# Refining a nanobody against very short patch repair endonuclease

The target is very short patch repair endonuclease from Pseudomonadota.

Target sequence: MGMNRSENMRRIRSKNTAPEMAVRRLAHGLGYRYRLHRKDIPGKPDLVFPGRRKVIFIHGCFWHQHPGCREGRPPKSNAAYWLPKLERNIERDKAALAQLAAARWEVLVIWECETKNHEATRQALLDFLGPPHLAGKGQ

Starting nanobody, numbered sequentially: QVQLVESGGGLVQAEGSLRLSCLVSGDIFIFFRSGWYRQAPGKQREFVARISLMDSPFYADSVRGRFTISKDNSKKTLYLQMGSLQPEDTAVYYCRLGTVVKYWGQGTQVTVSS

A model of the two together, with the target as the first chain:
């Protein structure tokens, strides 16, 4: 008796969707057009703005070790299990940034805990992306 | 824990130059947007300059052409090279990290005498 594939995929998807959807809704409401999950973009950014050559990552605070964040503290128990996994994620993040820089993409990181503040997140999007509705090249 | 320490401020004559530094603790400095703000006596804190994760700078109109923002990821340090300083540039200068949640340093005083 094991879980079926649909149940497993739903659990995986629901674990990672709410903060991403918050940012997507804000970007959409502001008038930005974006693409999701492009195979040709290093690091598989959460949002891709091809005409502006910009990408956004939405980092989970625990998994990506958000500094100064309560949710980003490594667990006190099972450190031998968790620390190597967390270190590998940080190194993977660094490698992705290097590949994106080589490909001349601009990058913004938004932490999942930050997405709860919609006004501040909206302002971060405006500052990073520039005016909405720009045709062709962005910044 | 993220800590920011500014340095390089001081007293300088008009038309002079200063270079500010902001040392950031932590291994993941490269994941933060960073910038400089300033606050003159009796005024609100105002934007001066910011730099993207990809080293793209952006400046307030009042400093464009006179100030240069840069960073060194290996030294975890943000810089502001200030040239052609005027008395109106007198302020406490703060470095800032972050996008939504922002981390501030304690500030460094810059005083430009006429």
């Amino acid at each position: 008796m094991g879980m079926n594939r649909s149940e497993n995929m739903r659990r995986i998807r629901s674990k990672n969707t709410a903060p991403e959807m918050a940012v997507r809704r804000l970007a959409h409401g502001l008038g930005y057009r974006y693409r999701l999950h492009r195979k040709d973009i290093p690091g598989k950014p959460d949002l891709v703005f091809p005409g502006r050559r910009k990408v956004i990552f939405i980092h989970g605070c625990f998994w990506h070790q958000h500094p100064g964040c309560r949710e980003g503290r490594p667990p006190k128990s099972n450190a031998a299990y968790w620390l190597p996994k967390l270190e590998r994620n940080i190194e993977r993040d660094k490698a992705a940034l290097a590949q994106l820089a080589a490909a001349r993409w601009e990058v913004l990181v938004i932490w999942e805990c930050e997405t709860k503040n919609h006004e501040a997140t909206r302002q971060a999007l405006l500052d990073f992306l520039g005016p909405p509705h720009l045709a062709g090249k962005g910044q | 824990q993220v800590q920011l320490v500014e340095s390089g401020g001081g007293l300088v004559q008009a038309e002079g130059s200063l270079r500010l530094s902001c040392l950031v603790s932590g291994d993941i400095f490269i994941f933060f947007r960073s910038g400089w703000y300033r606050q003159a006596p009796g005024k609100q804190r105002e934007f001066v300059a910011r730099i993207s994760l990809m080293d793209s700078p952006f400046y307030a109109d009042s400093v464009r052409g006179r100030f240069t923002i840069s960073k060194d990821n290996s030294k975890k340090t943000l810089y502001l090279q200030m040239g052609s300083l005027q008395p109106e540039d007198t302020a406490v200068y703060y470095c800032r990290l972050g996008t939504v949640v922002k981390y501030w340093g304690q500030g460094t005083q810059v005083t430009v005498s006429s």

None of these binders was made or assayed; all structures and binding effects are predictions.

## 1. T99V + Y103S

In the binder's CDR3, T99 rests against target L108, and Y103 hydrogen-bonds to the backbone of target P67. Replacing both lowers predicted affinity. The candidate cannot be placed reliably on the target; serine may be too short to keep tyrosine's bond.

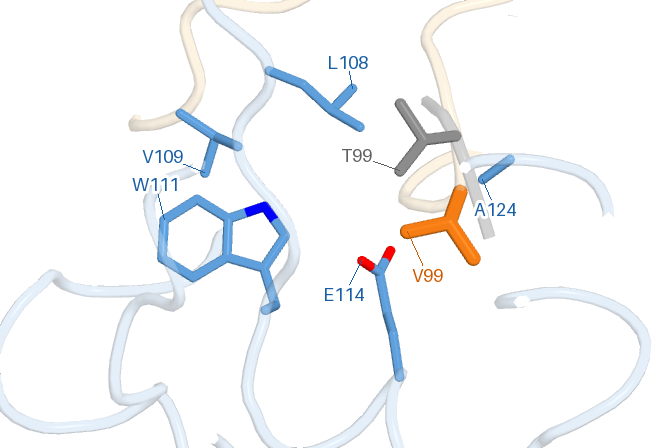
T99V overlaid on the earlier pose near target L108, with the old side chain gray, the new one orange and target residues blue. Each close-up shows one of several predicted models, with close polar atoms joined by dashes; the text counts only contacts that most of the models share.

## 2. R50T

Binder R50, in CDR2, only grazes target D127. With threonine here, the candidate ranks level with the starting design, which remains the current lead. Its pose is uncertain, but the arginine seems to contribute little.

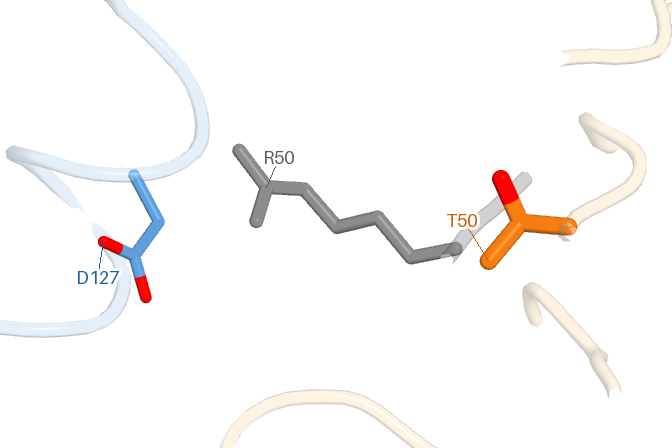
R50T beside target D127.

## 3. L53P + V100A

Binder L53 (CDR2) contacts target V107, while V100 (CDR3) sits against target E114, A120 and T121. The pair is predicted to be harmful. No dependable pose emerges; proline could distort CDR2, and alanine offers less nonpolar surface.

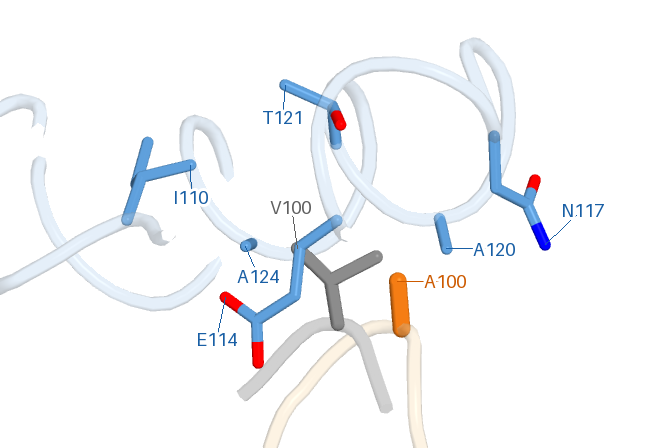
V100A near target E114, A120 and T121.

## 4. F31I + V101K

In CDR1, binder F31 lies against target D93 and L97. In CDR3, V101 touches target E114 and forms a backbone hydrogen bond with it. This candidate underperforms in silico. Its placement is unclear, but any attraction between lysine and E114 may not offset losing the aromatic ring.

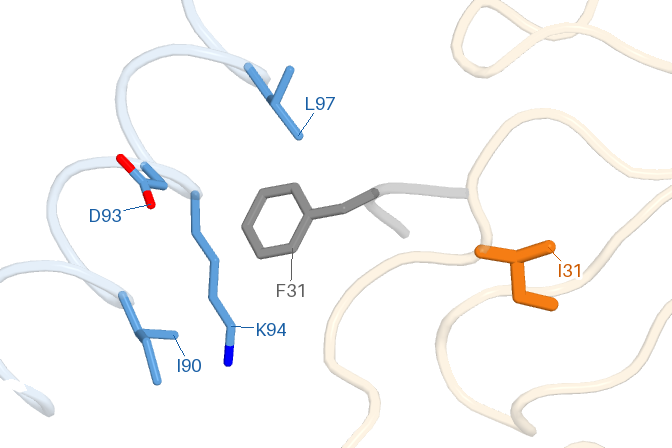
F31I overlaid on the earlier pose near target D93 and L97.

## 5. F32Y + V101T

Binder F32 (CDR1) leans on target P67, and V101 adjoins target E114. Predicted affinity increases, making this the current lead.

Each substitution adds a hydroxyl. Y32 hydrogen-bonds to target H66 and W111 and rests on the tryptophan. T101, shaped much like valine, keeps the backbone bond and adds a side-chain hydrogen bond to E114. Either or both could account for the gain.

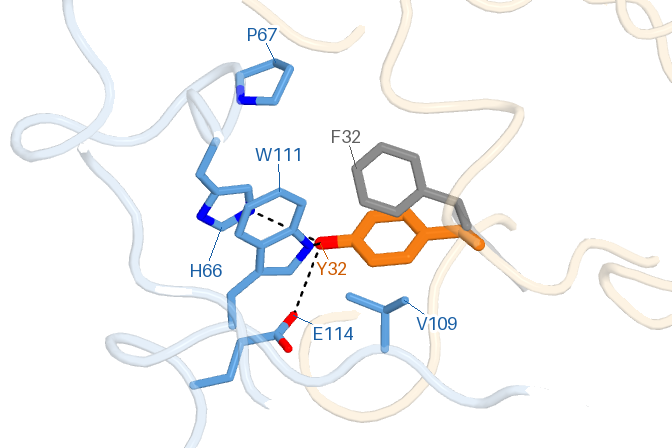
F32Y near target H66, P67 and W111.

## 6. R33K + T99W

Binder R33 (CDR1) forms a salt bridge with target D127, and T99 touches target L108. Together the substitutions are predicted to be harmless, and the current lead stays. K33 has no lasting contact, while W99 spreads across target L108, D127 and F128. The added packing may compensate for the lost bridge.

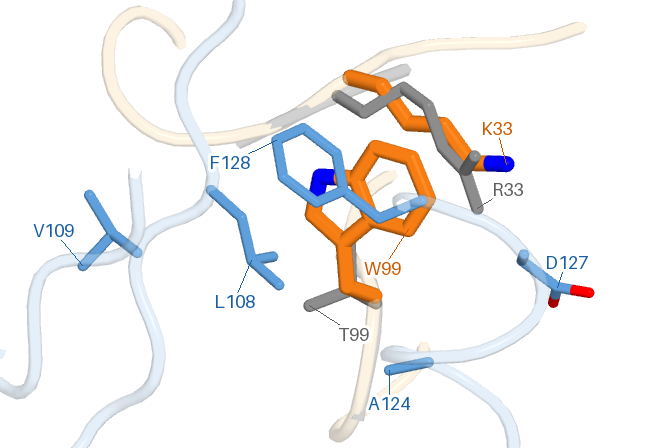
T99W and R33K near target L108, D127 and F128.

## 7. S56A

Binder S56, in CDR2, hydrogen-bonds to target E106. Removing its hydroxyl leaves predicted affinity about the same, and serine is retained. Alanine merely brushes E106, suggesting that this bond is dispensable.

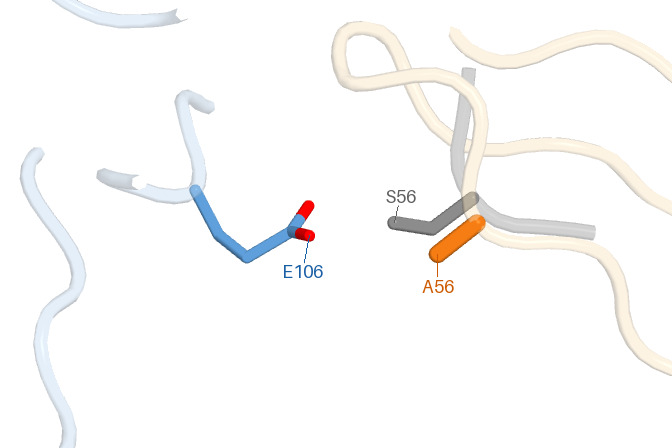
S56A beside target E106.

## 8. R33K + S52K

Binder R33 pairs with target D127, and S52 (CDR2) hydrogen-bonds to target E106. The double lysine variant is a poorer predicted binder, and its pose is unresolved. R33K was tolerated alongside T99W, so suspicion falls on K52, perhaps too long despite its complementary charge.

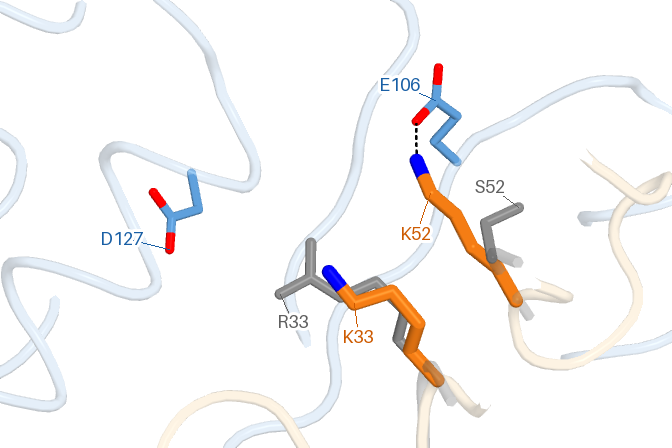
S52K and R33K with target E106 and D127.

## 9. F31I + Y103S

Binder F31 now lies against target D93, L97 and W111, whereas Y103 only skims target H66 and P67. Predicted affinity decreases sharply. Without a trustworthy pose the cause is uncertain, though F31's broader contact makes its ring the likelier loss.

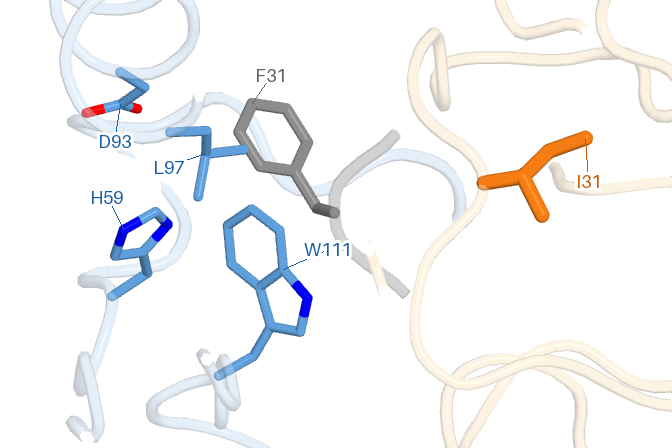
F31I overlaid on the earlier pose near target D93, L97 and W111.

## 10. T99G

This substitution removes the binder side chain resting on target L108. The candidate ranks higher and becomes the current lead. G99 makes only glancing contact with target L108 and A124, which does not explain the gain. Since tryptophan was tolerated here, backbone freedom in CDR3 may matter more than size.

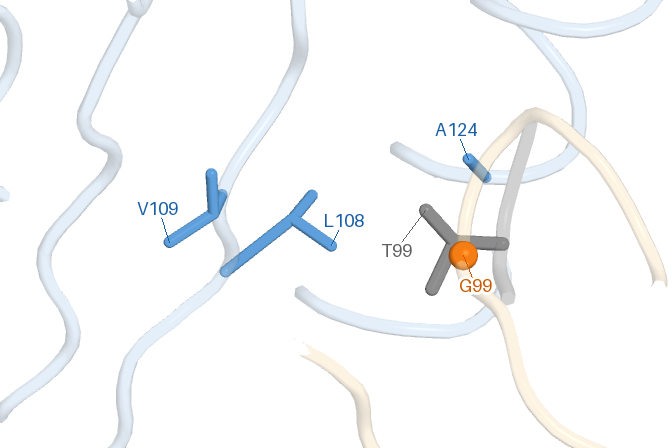
T99G near target L108 and A124.

## 11. Y32K + M54T

Binder Y32 hydrogen-bonds to target H66 and W111, while M54 (CDR2) contacts target A101 and E106. The result outperforms the current lead in silico and replaces it.

K32 trades those bonds for a salt bridge with target E114, and binder I28 gains contact with W111. T54 nestles against target L100, A101 and V107 and hydrogen-bonds to E106 and the W105 backbone. Threonine's methyl and hydroxyl plausibly suit this mixed surface, although the two substitutions' effects cannot be separated.

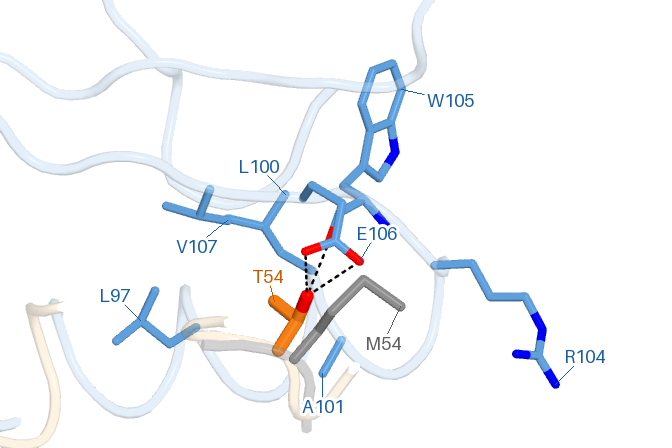
M54T among target L100, A101, W105, E106 and V107.

## 12. G99L + T101V

Binder G99 lies lightly against target L108 and A124, and T101 bonds to target E114 through both backbone and side chain. This candidate ranks lower.

L99 contacts target L108, A124 and D127; binder R33 bridges to D127, and L53 reaches target L97. However, V101 keeps only packing against E114, and binder I28 leaves target W111. The lost hydrogen bonds or glycine's flexibility may outweigh the added contacts.

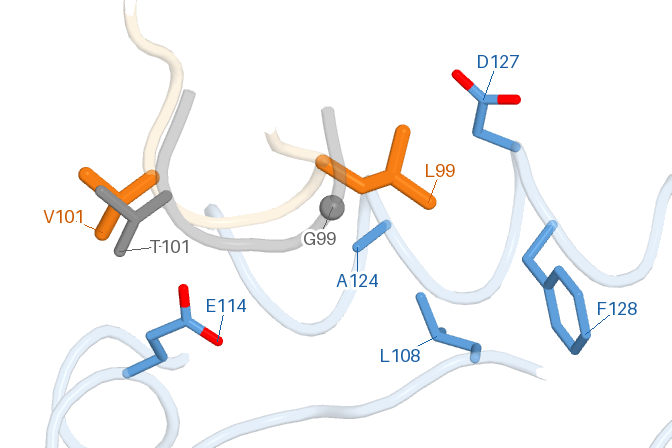
G99L and T101V near target L108, E114 and A124.

## 13. D27N + V100T

Binder D27 (CDR1) is marginally in contact with target I90 and K94. V100 is surrounded by target I110, E114, A120, T121 and A124. The combination is predicted to be very harmful. No reliable pose is available, but burying a hydroxyl in valine's largely nonpolar niche could be costly, as could neutralizing D27.

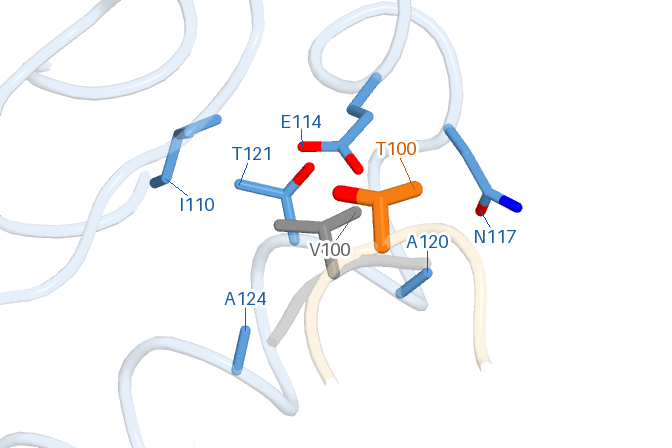
V100T overlaid on the earlier pose near target I110, A120, T121 and A124.

## 14. F31Y + L53I

Binder F31 contacts target H59, D93, L97, V109 and W111, and L53 touches target V107. This is a better predicted binder, and both substitutions are carried forward.

Y31 keeps most of the ring's contacts and hydrogen-bonds to D93. It gives up L97, which I53 now covers along with V107. The pair seems to add a polar bond while preserving hydrophobic coverage.

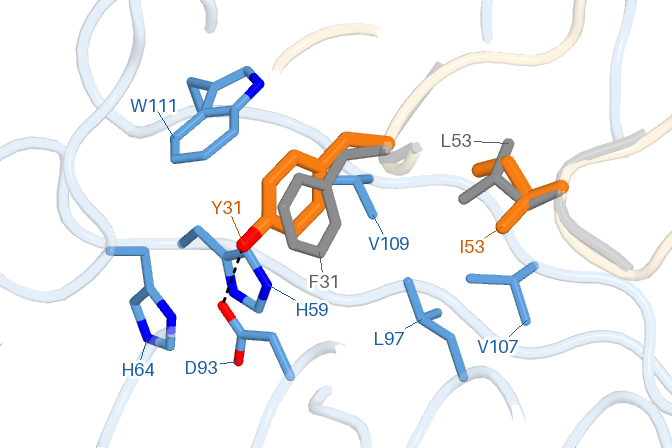
F31Y and L53I near target D93, L97, V107 and W111.

## 15. S52I

Binder S52 offers its hydroxyl to target E106. With isoleucine in its place, predicted affinity decreases steeply.

I52 presses against E106 but cannot hydrogen-bond through its side chain. Binder T54 and S56 also lose their bonds to E106, while R33 gains contact with target F128. As suspected for lysine, a bulky residue here probably disrupts the polar cluster around the glutamate.

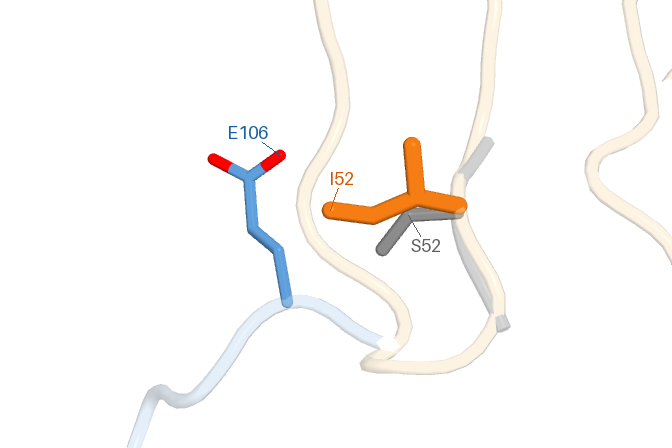
S52I beside target E106.

## 16. D27S + Y31I

Binder D27 sits at the fringe of target P67 and K94. Y31 hydrogen-bonds to target D93 and contacts H59, V109 and W111. The candidate ranks far lower.

S27 just reaches P67, and I31 retains only W111. Binder I28 loses target P67 and W111, and I30 loses K94. Much of CDR1 thus loosens, possibly because the ring anchored it, though D27S may contribute.

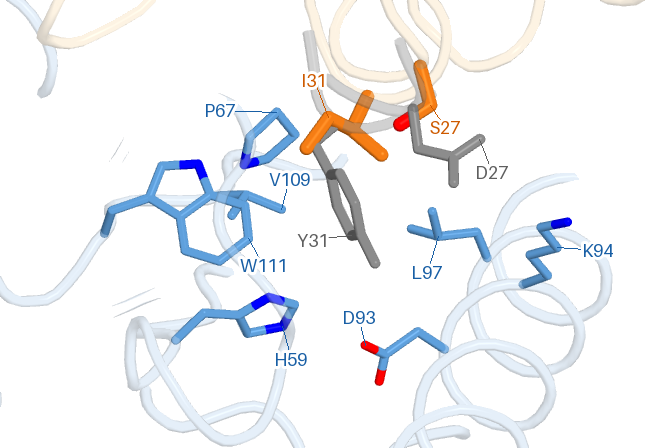
Y31I and D27S near target P67, D93, K94 and W111.

## 17. I30T + Y31M

In the binder's CDR1, I30 lies against target K94, and Y31 bonds to target D93. This pair underperforms in silico.

T30 has no persistent contact. M31 reaches target L97, V109 and W111 but not H59 or D93, and binder T54 loses its bond to target E106. Flexible methionine may be an incomplete substitute for tyrosine, and threonine probably covers less of K94's hydrocarbon stem.

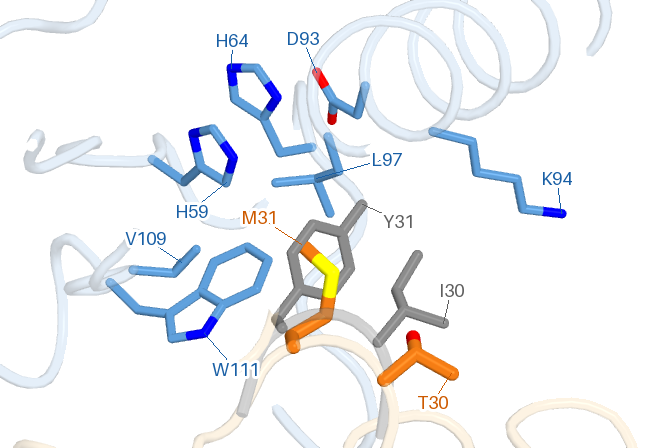
Y31M and I30T near target D93, K94, L97 and W111.

## The resulting design

Candidate 14 is the best overall, ranking far above the start with a confidently modelled interface. It carries F31Y + F32K + L53I + M54T + T99G + V101T.

Final sequence: QVQLVESGGGLVQAEGSLRLSCLVSGDIFIYKRSGWYRQAPGKQREFVARISITDSPFYADSVRGRFTISKDNSKKTLYLQMGSLQPEDTAVYYCRLGGVTKYWGQGTQVTVSS

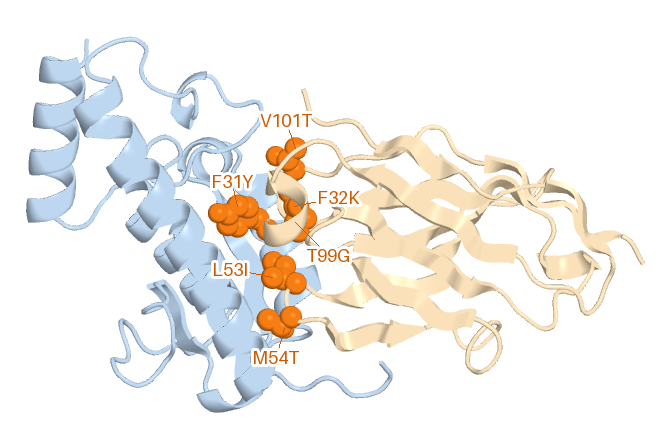
The final complex, with the target pale blue, the binder pale orange and side chains that differ from the start as orange spheres.

## What the predictions favor

In CDR1, the predictions favor an aromatic residue at binder position 31, preferably a tyrosine that covers target W111 and bonds to D93. Every candidate removing this ring ranks lower, although each carries another substitution. Isoleucines at 28 and 30 provide flanking packing, and K32 complements target E114.

In CDR2, small hydroxyl-bearing residues at 52 and 54 suit target E106, whereas the hydroxyl at 56 appears optional. Position 53 favors a branched hydrophobic side chain against target L97 and V107.

In CDR3, the favored pattern is glycine at 99, valine at 100 beside target I110, A120 and A124, and threonine at 101 bonding to E114.

The clearest thing to avoid is bulk at 52. Paired substitutions also argue against proline at 53, a smaller or polar residue at 100, and a nonaromatic residue at 31.